Designing a minibinder against a VOC domain-containing protein

How can a small helical protein grip a site made mostly of loop, where acidic side chains, nonpolar side chains and exposed backbone lie close together? Any polar group it covers gives up water and needs a new partner. That is the problem posed by this VOC domain-containing protein from Actinomycetes, shown here as what may be a single domain.

Target sequence: MASFIRNVSFDCADPYALAQFWSEVIGHPVHPDSAPGDTEVVIEPPQGPRLFFQAVPEVKIVKNRVHVCLQPGDRNRDAEVDRLVALGAQVFADRRTTDGDGWVVLLDPDGNEFCLTRP

The starting binder has 76 residues: SKERKRAGFKELRPLHVRYVEIIRNAPKSERARLIEEFAAKAVAILKKYGYDPEKKQEGRQILQRLRASLEQLLNQ

The predicted pose of the binder on its target:
Amino acid sequence: MASFIRNVSFDCADPYALAQFWSEVIGHPVHPDSAPGDTEVVIEPPQGPRLFFQAVPEVKIVKNRVHVCLQPGDRNRDAEVDRLVALGAQVFADRRTTDGDGWVVLLDPDGNEFCLTRP
Amino acid sequence: SKERKRAGFKELRPLHVRYVEIIRNAPKSERARLIEEFAAKAVAILKKYGYDPEKKQEGRQILQRLRASLEQLLNQ
Repeated sequence: MASFIRNVSFDCADPYALAQFWSEVIGHPVHPDSAPGDTEVVIEPPQGPRLFFQAVPEVKIVKNRVHVCLQPGDRNRDAEVDRLVALGAQVFADRRTTDGDGWVVLLDPDGNEFCLTRP
Repeated sequence: SKERKRAGFKELRPLHVRYVEIIRNAPKSERARLIEEFAAKAVAILKKYGYDPEKKQEGRQILQRLRASLEQLLNQ
């Protein structure tokens, strides 16, 4: 058997704060033992890899070359962009097309790039 | 020790932020020296919180991570 993706790992300033953002993004709570100030925080959704958040001493200074790509669930993609921005994301590059194709690149609160693609 | 690591990171991050700005604005010929200047200050902080790189592998790993981050600016 081949390996499988166990974690998507986020290096960040505040694992608890960033995990709370991603908890709202994917609709799954942080691990119940989590507390503010923890240097490691985990989200374990029922499907897909764990999201693992780790405090690091350095700041991000170059763009990521690997990033998470989300597909909207049962929500309209434009409405999902609005929801993500309300949660604290920033639109970084809007590449949506009028035919419903394309994607949006967003930044999470730590500046990590992620995408929202077509349904 | 989780508390000491967290406190150490809280002191290290502002130092790292400052040196990213200093190094970006410095001539390329000065950048290696500035990284070494940063490293000396980072070692002092690591010692303060019990992560002396000469005594602790975790301290060496933290220092190496911080240096590697700034070294990305040598070729920009």

All structures and binding effects described here are computed, and none is measured. Each candidate is made from, and compared with, the template, meaning the best design so far. Edits always refer to the binder.

1. Problem: What does F9V+L12S+V20I+L66A do to the starting design? Solution: It is predicted to be strongly deleterious, leaving no reliable binding arrangement. In the template, F9 on helix 1 covers target A55, V56 and P57, while binder L12 and L66 also meet P57, and V20 touches target I61. Shrinking the side chains around the proline plausibly strips away nonpolar contact, though no edit is isolated.

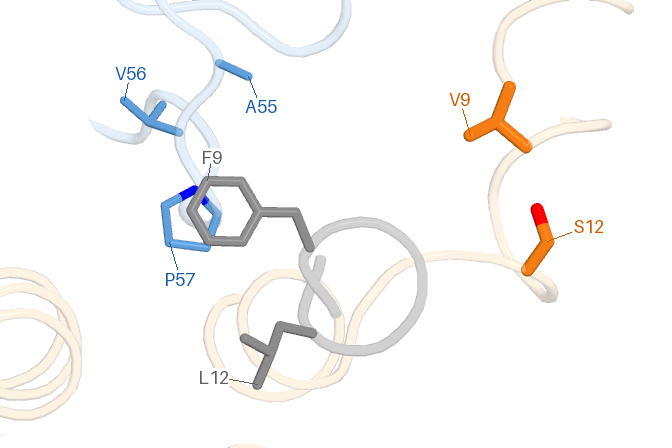
F9V and L12S overlaid on the template pose near target A55, V56 and P57, with old side chains gray, new ones orange and target residues blue. Dashes in these pictures mark polar contacts in a single prediction; the text goes by what most predictions agree on, which may be fewer bonds.

2. Problem: How does F9K+L12P+R65K+L73I fare? Solution: The modelled interaction gets much weaker, and the binder's placement becomes uncertain. Lysine puts a charge in place of the F9 ring, and proline may distort helix 1. On helix 3, R65 forms salt bridges with target D11 and E58, which lysine may not span despite keeping the charge, and L73 rests against target I61. Any of these edits could contribute.

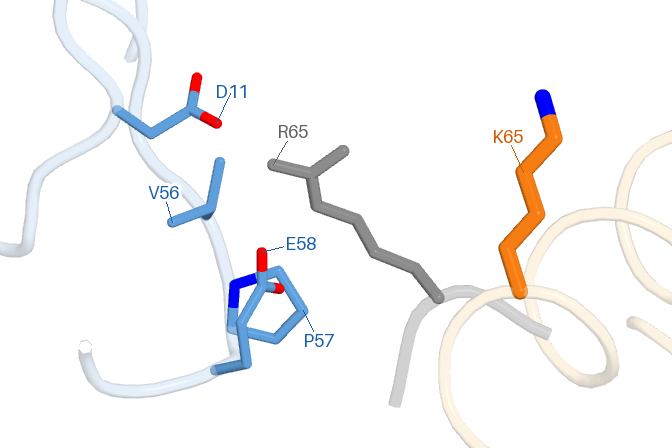
R65K overlaid on the template pose, with target D11, V56, P57 and E58.

3. Problem: What follows from F9I+H16N+V17F+R65H? Solution: The candidate is far inferior by the score and has no dependable docked structure. Template H16 lies against target E58 and V59 and hydrogen-bonds to the V59 backbone, while binder V17 also touches V59. Asparagine may fall short and phenylalanine may crowd this spot, but the simultaneous loss of F9 and R65 obscures the cause.

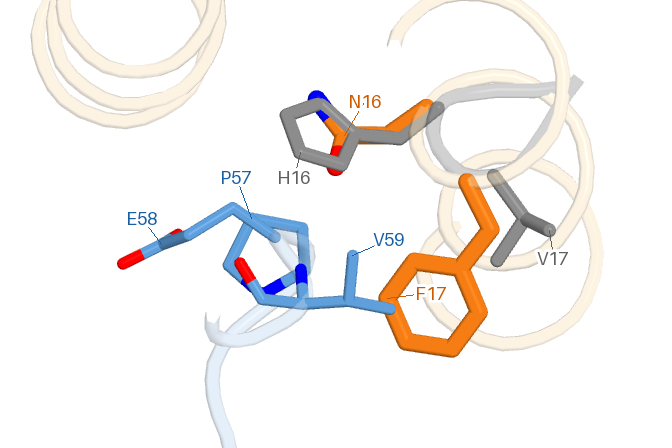
V17F and H16N overlaid on the template pose beside target P57, E58 and V59.

4. Problem: What is the effect of R6N alone? Solution: It is predicted to be neutral. R6, early in helix 1, touches target G37 and hydrogen-bonds to its backbone, whereas asparagine only grazes target G37 and T39. Binder R13 also loses its hydrogen bond to the target E58 backbone. These contacts appear dispensable here, and the template stays.

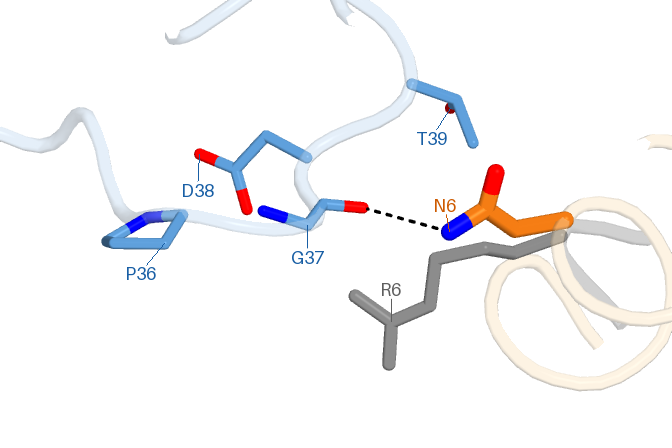
R6N with target P36, G37, D38 and T39.

5. Problem: How does the design respond to S69L? Solution: The predicted effect is strongly negative, and no trustworthy complex emerges. The small S69 on helix 3 sits against target E58, the salt-bridge partner of binder R65. Leucine probably crowds that glutamate and gives its charge a greasy neighbour.

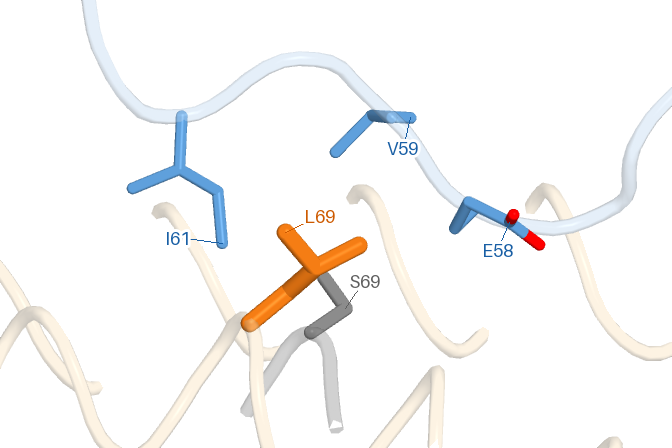
S69L beside target E58, V59 and I61.

6. Problem: What comes of G8L+R13V+H16Q+L66Q? Solution: The modelled interaction weakens sharply, with no clear docking position. Template R13 on helix 1 lies along target A13, P57 and V59 and hydrogen-bonds to the backbone of V56 and E58. Valine has no side-chain donor to do this. The glutamines also replace the H16 ring and the nonpolar L66 contact with target P57 and E58, so blame cannot be assigned. G8 has no lasting contact to lose.

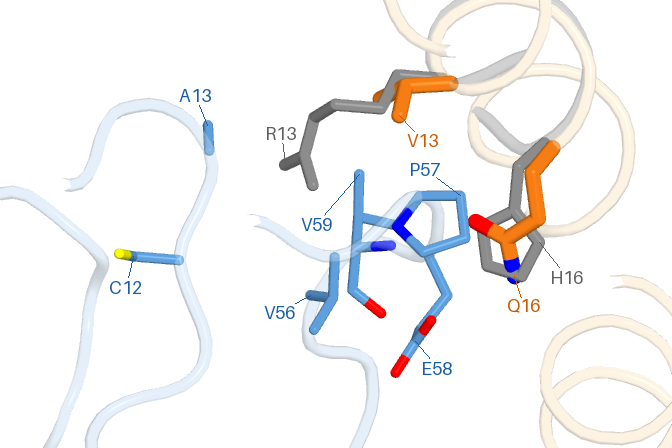
R13V and H16Q overlaid on the template pose, with target C12, A13 and V56 through V59.

7. Problem: What does V17A do? Solution: It is predicted to be beneficial. Both valine and alanine touch target V59, so the contacts alone do not explain the gain. Alanine suits a helix better than branched valine and may let helix 1 settle more comfortably against the loop. V17A is carried forward in the new template.

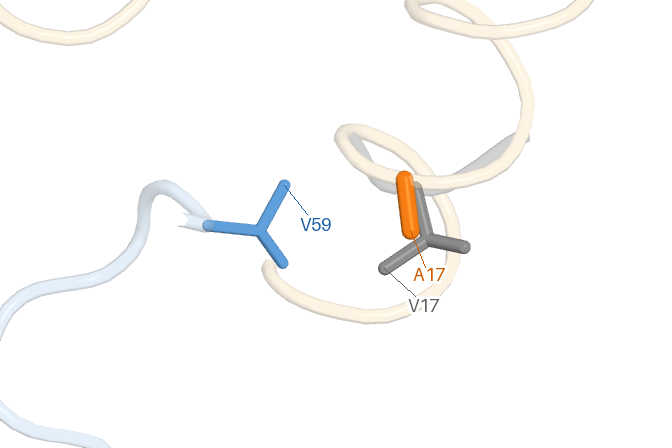
V17A next to target V59.

8. Problem: Where does R13N leave the design? Solution: It is far inferior by the score, and the binding mode is no longer well defined. In this template R13 hydrogen-bonds to the backbone of target C12, V56 and E58 and lies against target A13 and V59. Asparagine is polar but much shorter, which suggests that the position needs arginine's reach and spread of donors.

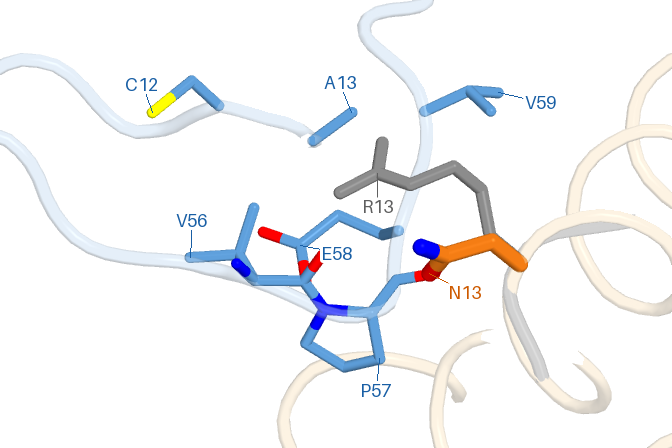
R13N overlaid on the template pose, with target C12, A13 and V56 through V59.

9. Problem: What about A44E? Solution: The modelled interaction is essentially unchanged. Position 44 on helix 2 makes no persistent contact with the target as either alanine or glutamate, so the new charge presumably has little to act on. The edit is not kept.

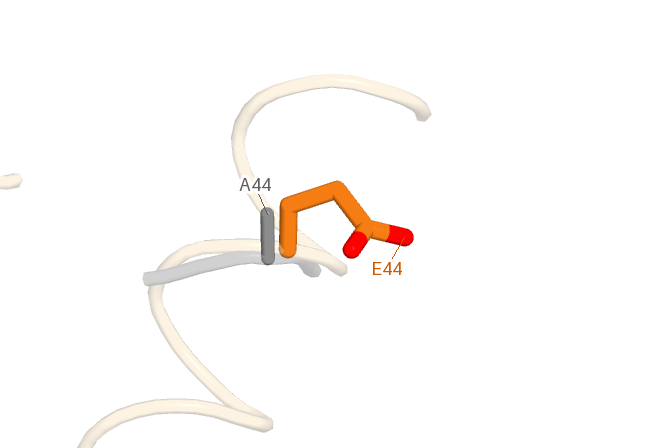
A44E, with no target residue near enough to draw.

10. Problem: How does G8L+A44E+K56L+Q57R compare with the template? Solution: The two are about level by the score. The binder positions lie in helix 1, helix 2, a loop and helix 3 respectively, and none engages the target consistently before or after. That probably explains why such large chemical changes pass unnoticed. The template stays.

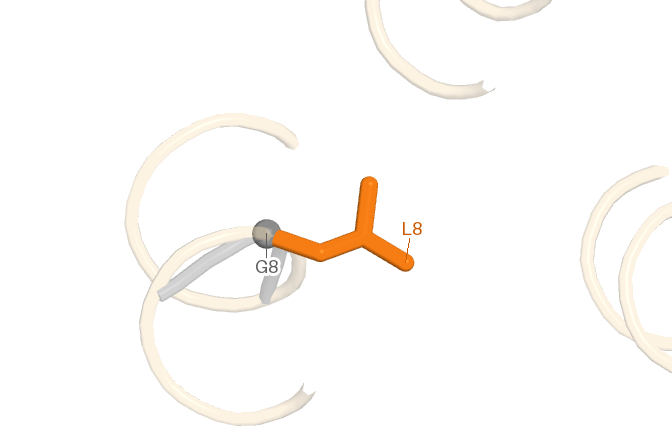
G8L, with no target residue within drawing range.

11. Problem: What happens with R6E? Solution: It is predicted to be highly deleterious, and the binder finds no convincing placement. Glutamate cannot donate arginine's hydrogen bond to the target G37 backbone, but R6N lost that bond without penalty. The likelier cause is the negative charge, brought close to target D38 and the loop's carbonyls.

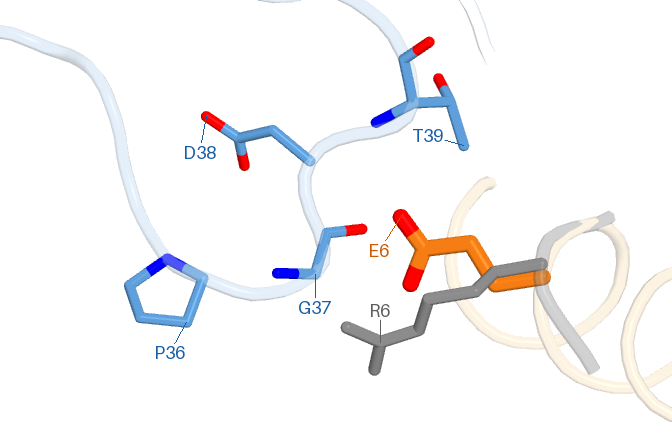
R6E overlaid on the template pose near target P36, G37, D38 and T39.

12. Problem: What does Q72L change? Solution: The predicted effect is negligible. Glutamine, late in helix 3, only brushes target I61 and V62, while leucine lies against both. The nonpolar match looks sensible, yet the extra contact brings no clear gain and the edit is set aside.

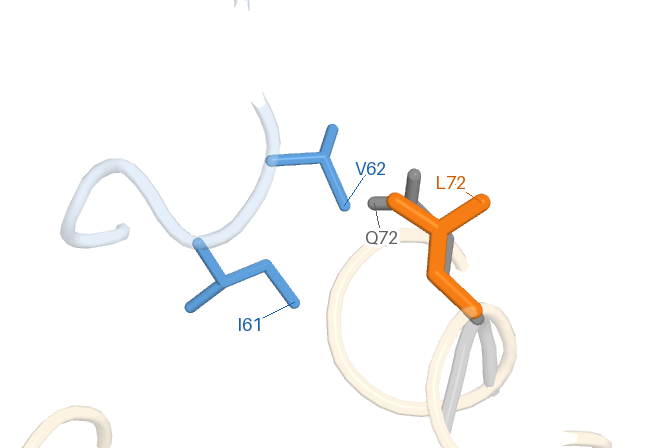
Q72L beside target I61 and V62.

13. Problem: How does F9I+L12F+I62V+L73V turn out? Solution: The modelled interaction gets much weaker. I9 keeps target A55 but loses V56 and P57. F12 still meets target P57, binder V62 skims it as I62 did, and V73 still touches target I61. Elsewhere, binder R65 loses its salt bridge to target D11 and its snug fit against E58. New contacts from binder R6 to target T39 and binder Q76 to target V62 do not compensate. The edits together seem to shift the interface.

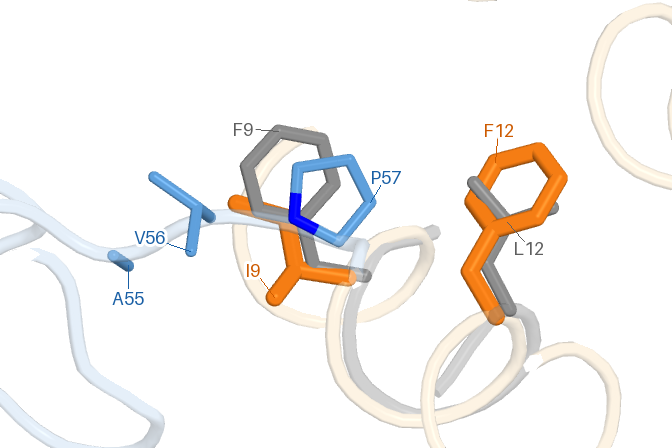
F9I and L12F with target A55, V56 and P57.

14. Problem: What results from F9L+V20I+R65E+S69L? Solution: The predicted effect is heavily negative, with no credible bound arrangement. R65E puts an acid where arginine paired with target D11 and E58, probably turning attraction into repulsion. However, S69L is already very damaging alone in the model, so the share of R65E, or of the edits facing target P57 and I61, is unknown.

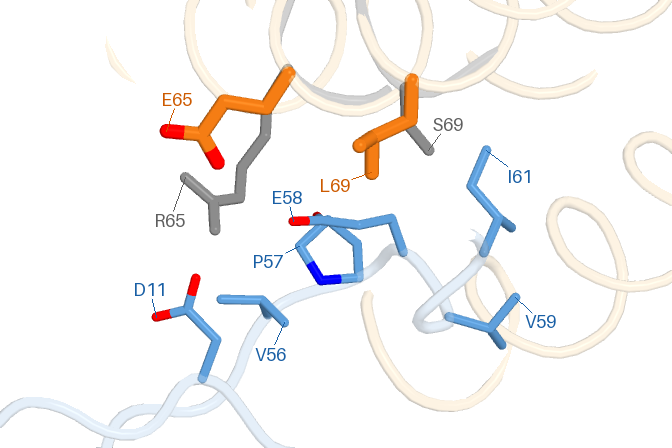
R65E and S69L overlaid on the template pose, with target D11, V56 through V59 and I61.

15. Problem: What does K56L do by itself? Solution: It is predicted to be neutral. This binder loop position has no regular target partner with either side chain. Binder R6 stops resting against target G37, a distant change with no evident explanation or cost. The template is retained.

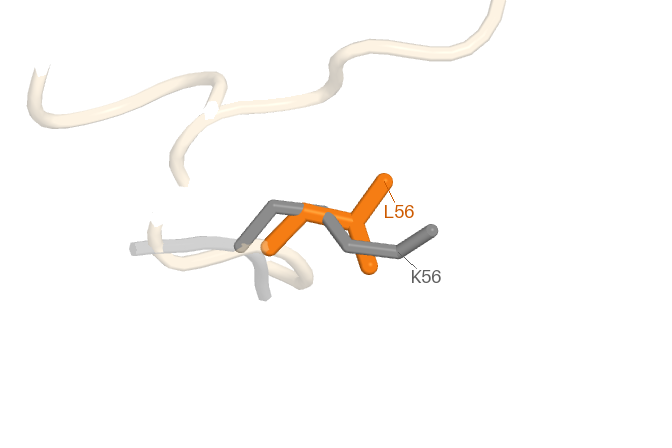
K56L, with no target residue close enough to show.

16. Problem: How does F9L fare alone? Solution: The candidate is plainly inferior by the score. Leucine keeps target A55 and P57 but loses V56, and a new contact between binder R6 and target T39 does not make up for it. The broad aromatic ring apparently covers this stretch better than a smaller aliphatic side chain can.

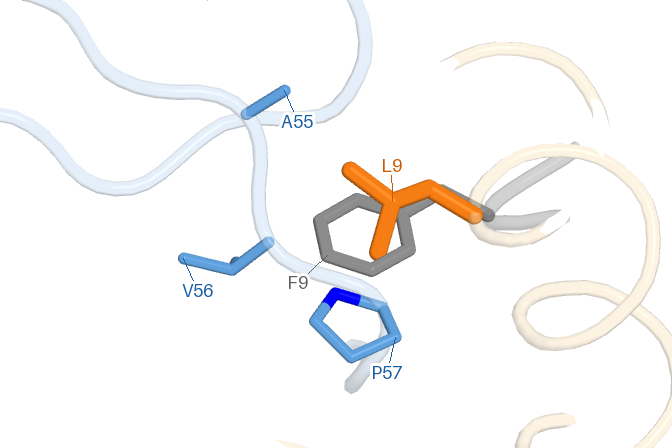
F9L against target A55, V56 and P57.

17. Problem: What is the outcome of R6N+G8L+P14A+Q72L? Solution: The modelled interaction gets stronger, and all four edits are carried forward. N6 keeps the hydrogen bond to the target G37 backbone, and L72 lies against target I61. Binder K2 now touches target G37 and forms a salt bridge with D38. Binder R13 loses its bond to the target E58 backbone but gains a backbone-to-backbone one with P57. Positions 8 and 14 stay clear of the target, though replacing glycine and proline may steady helix 1. R6N and Q72L were each neutral alone, but P14A is never tested separately, so no single edit earns the credit.

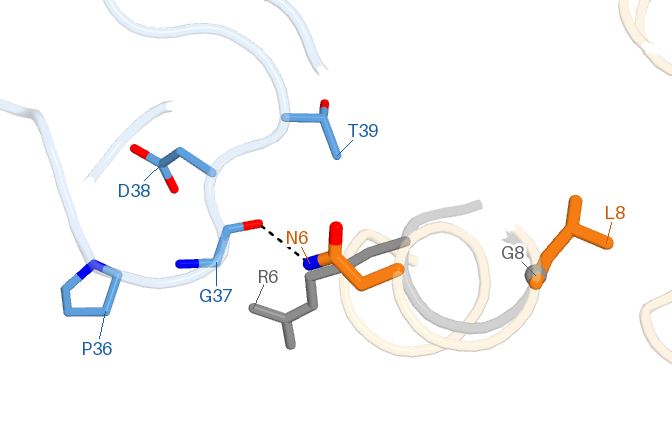
R6N and G8L, with target P36, G37, D38 and T39.

The best design overall is candidate 17, which carries R6N+G8L+P14A+V17A+Q72L. It is far superior to the start by the score, and its interface is predicted with confidence.

Final sequence: SKERKNALFKELRALHARYVEIIRNAPKSERARLIEEFAAKAVAILKKYGYDPEKKQEGRQILQRLRASLELLLNQ

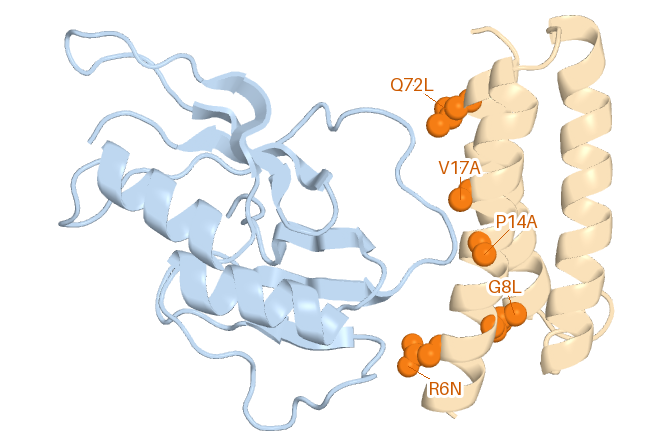
The whole final complex, with the target pale blue, the binder pale orange and side chains that differ from the start as orange spheres.

What does this target want from a binder? The predictions favor helices 1 and 3 gripping the target stretch from A55 to I61. Single edits support an aromatic ring at binder position 9, arginine at 13 to reach the target backbone, and small side chains at 17 and 69, facing target V59 and E58.

With less direct evidence, they favor keeping binder R65 between target D11 and E58, binder H16 and R24 to hydrogen-bond with the target V59 and I61 backbone, binder L12 and L66 around target P57, and nonpolar binder residues 20, 72 and 73 around target I61. Near target G37 and D38, the preferred design has lysine at 2 and asparagine at 6, with helix-friendly residues further along at 8 and 14.

The predictions disfavor an acid at binder position 6, bulk at 69 and shorter side chains at 9 or 13, while the edits tried at 44, 56 and 57 make little difference.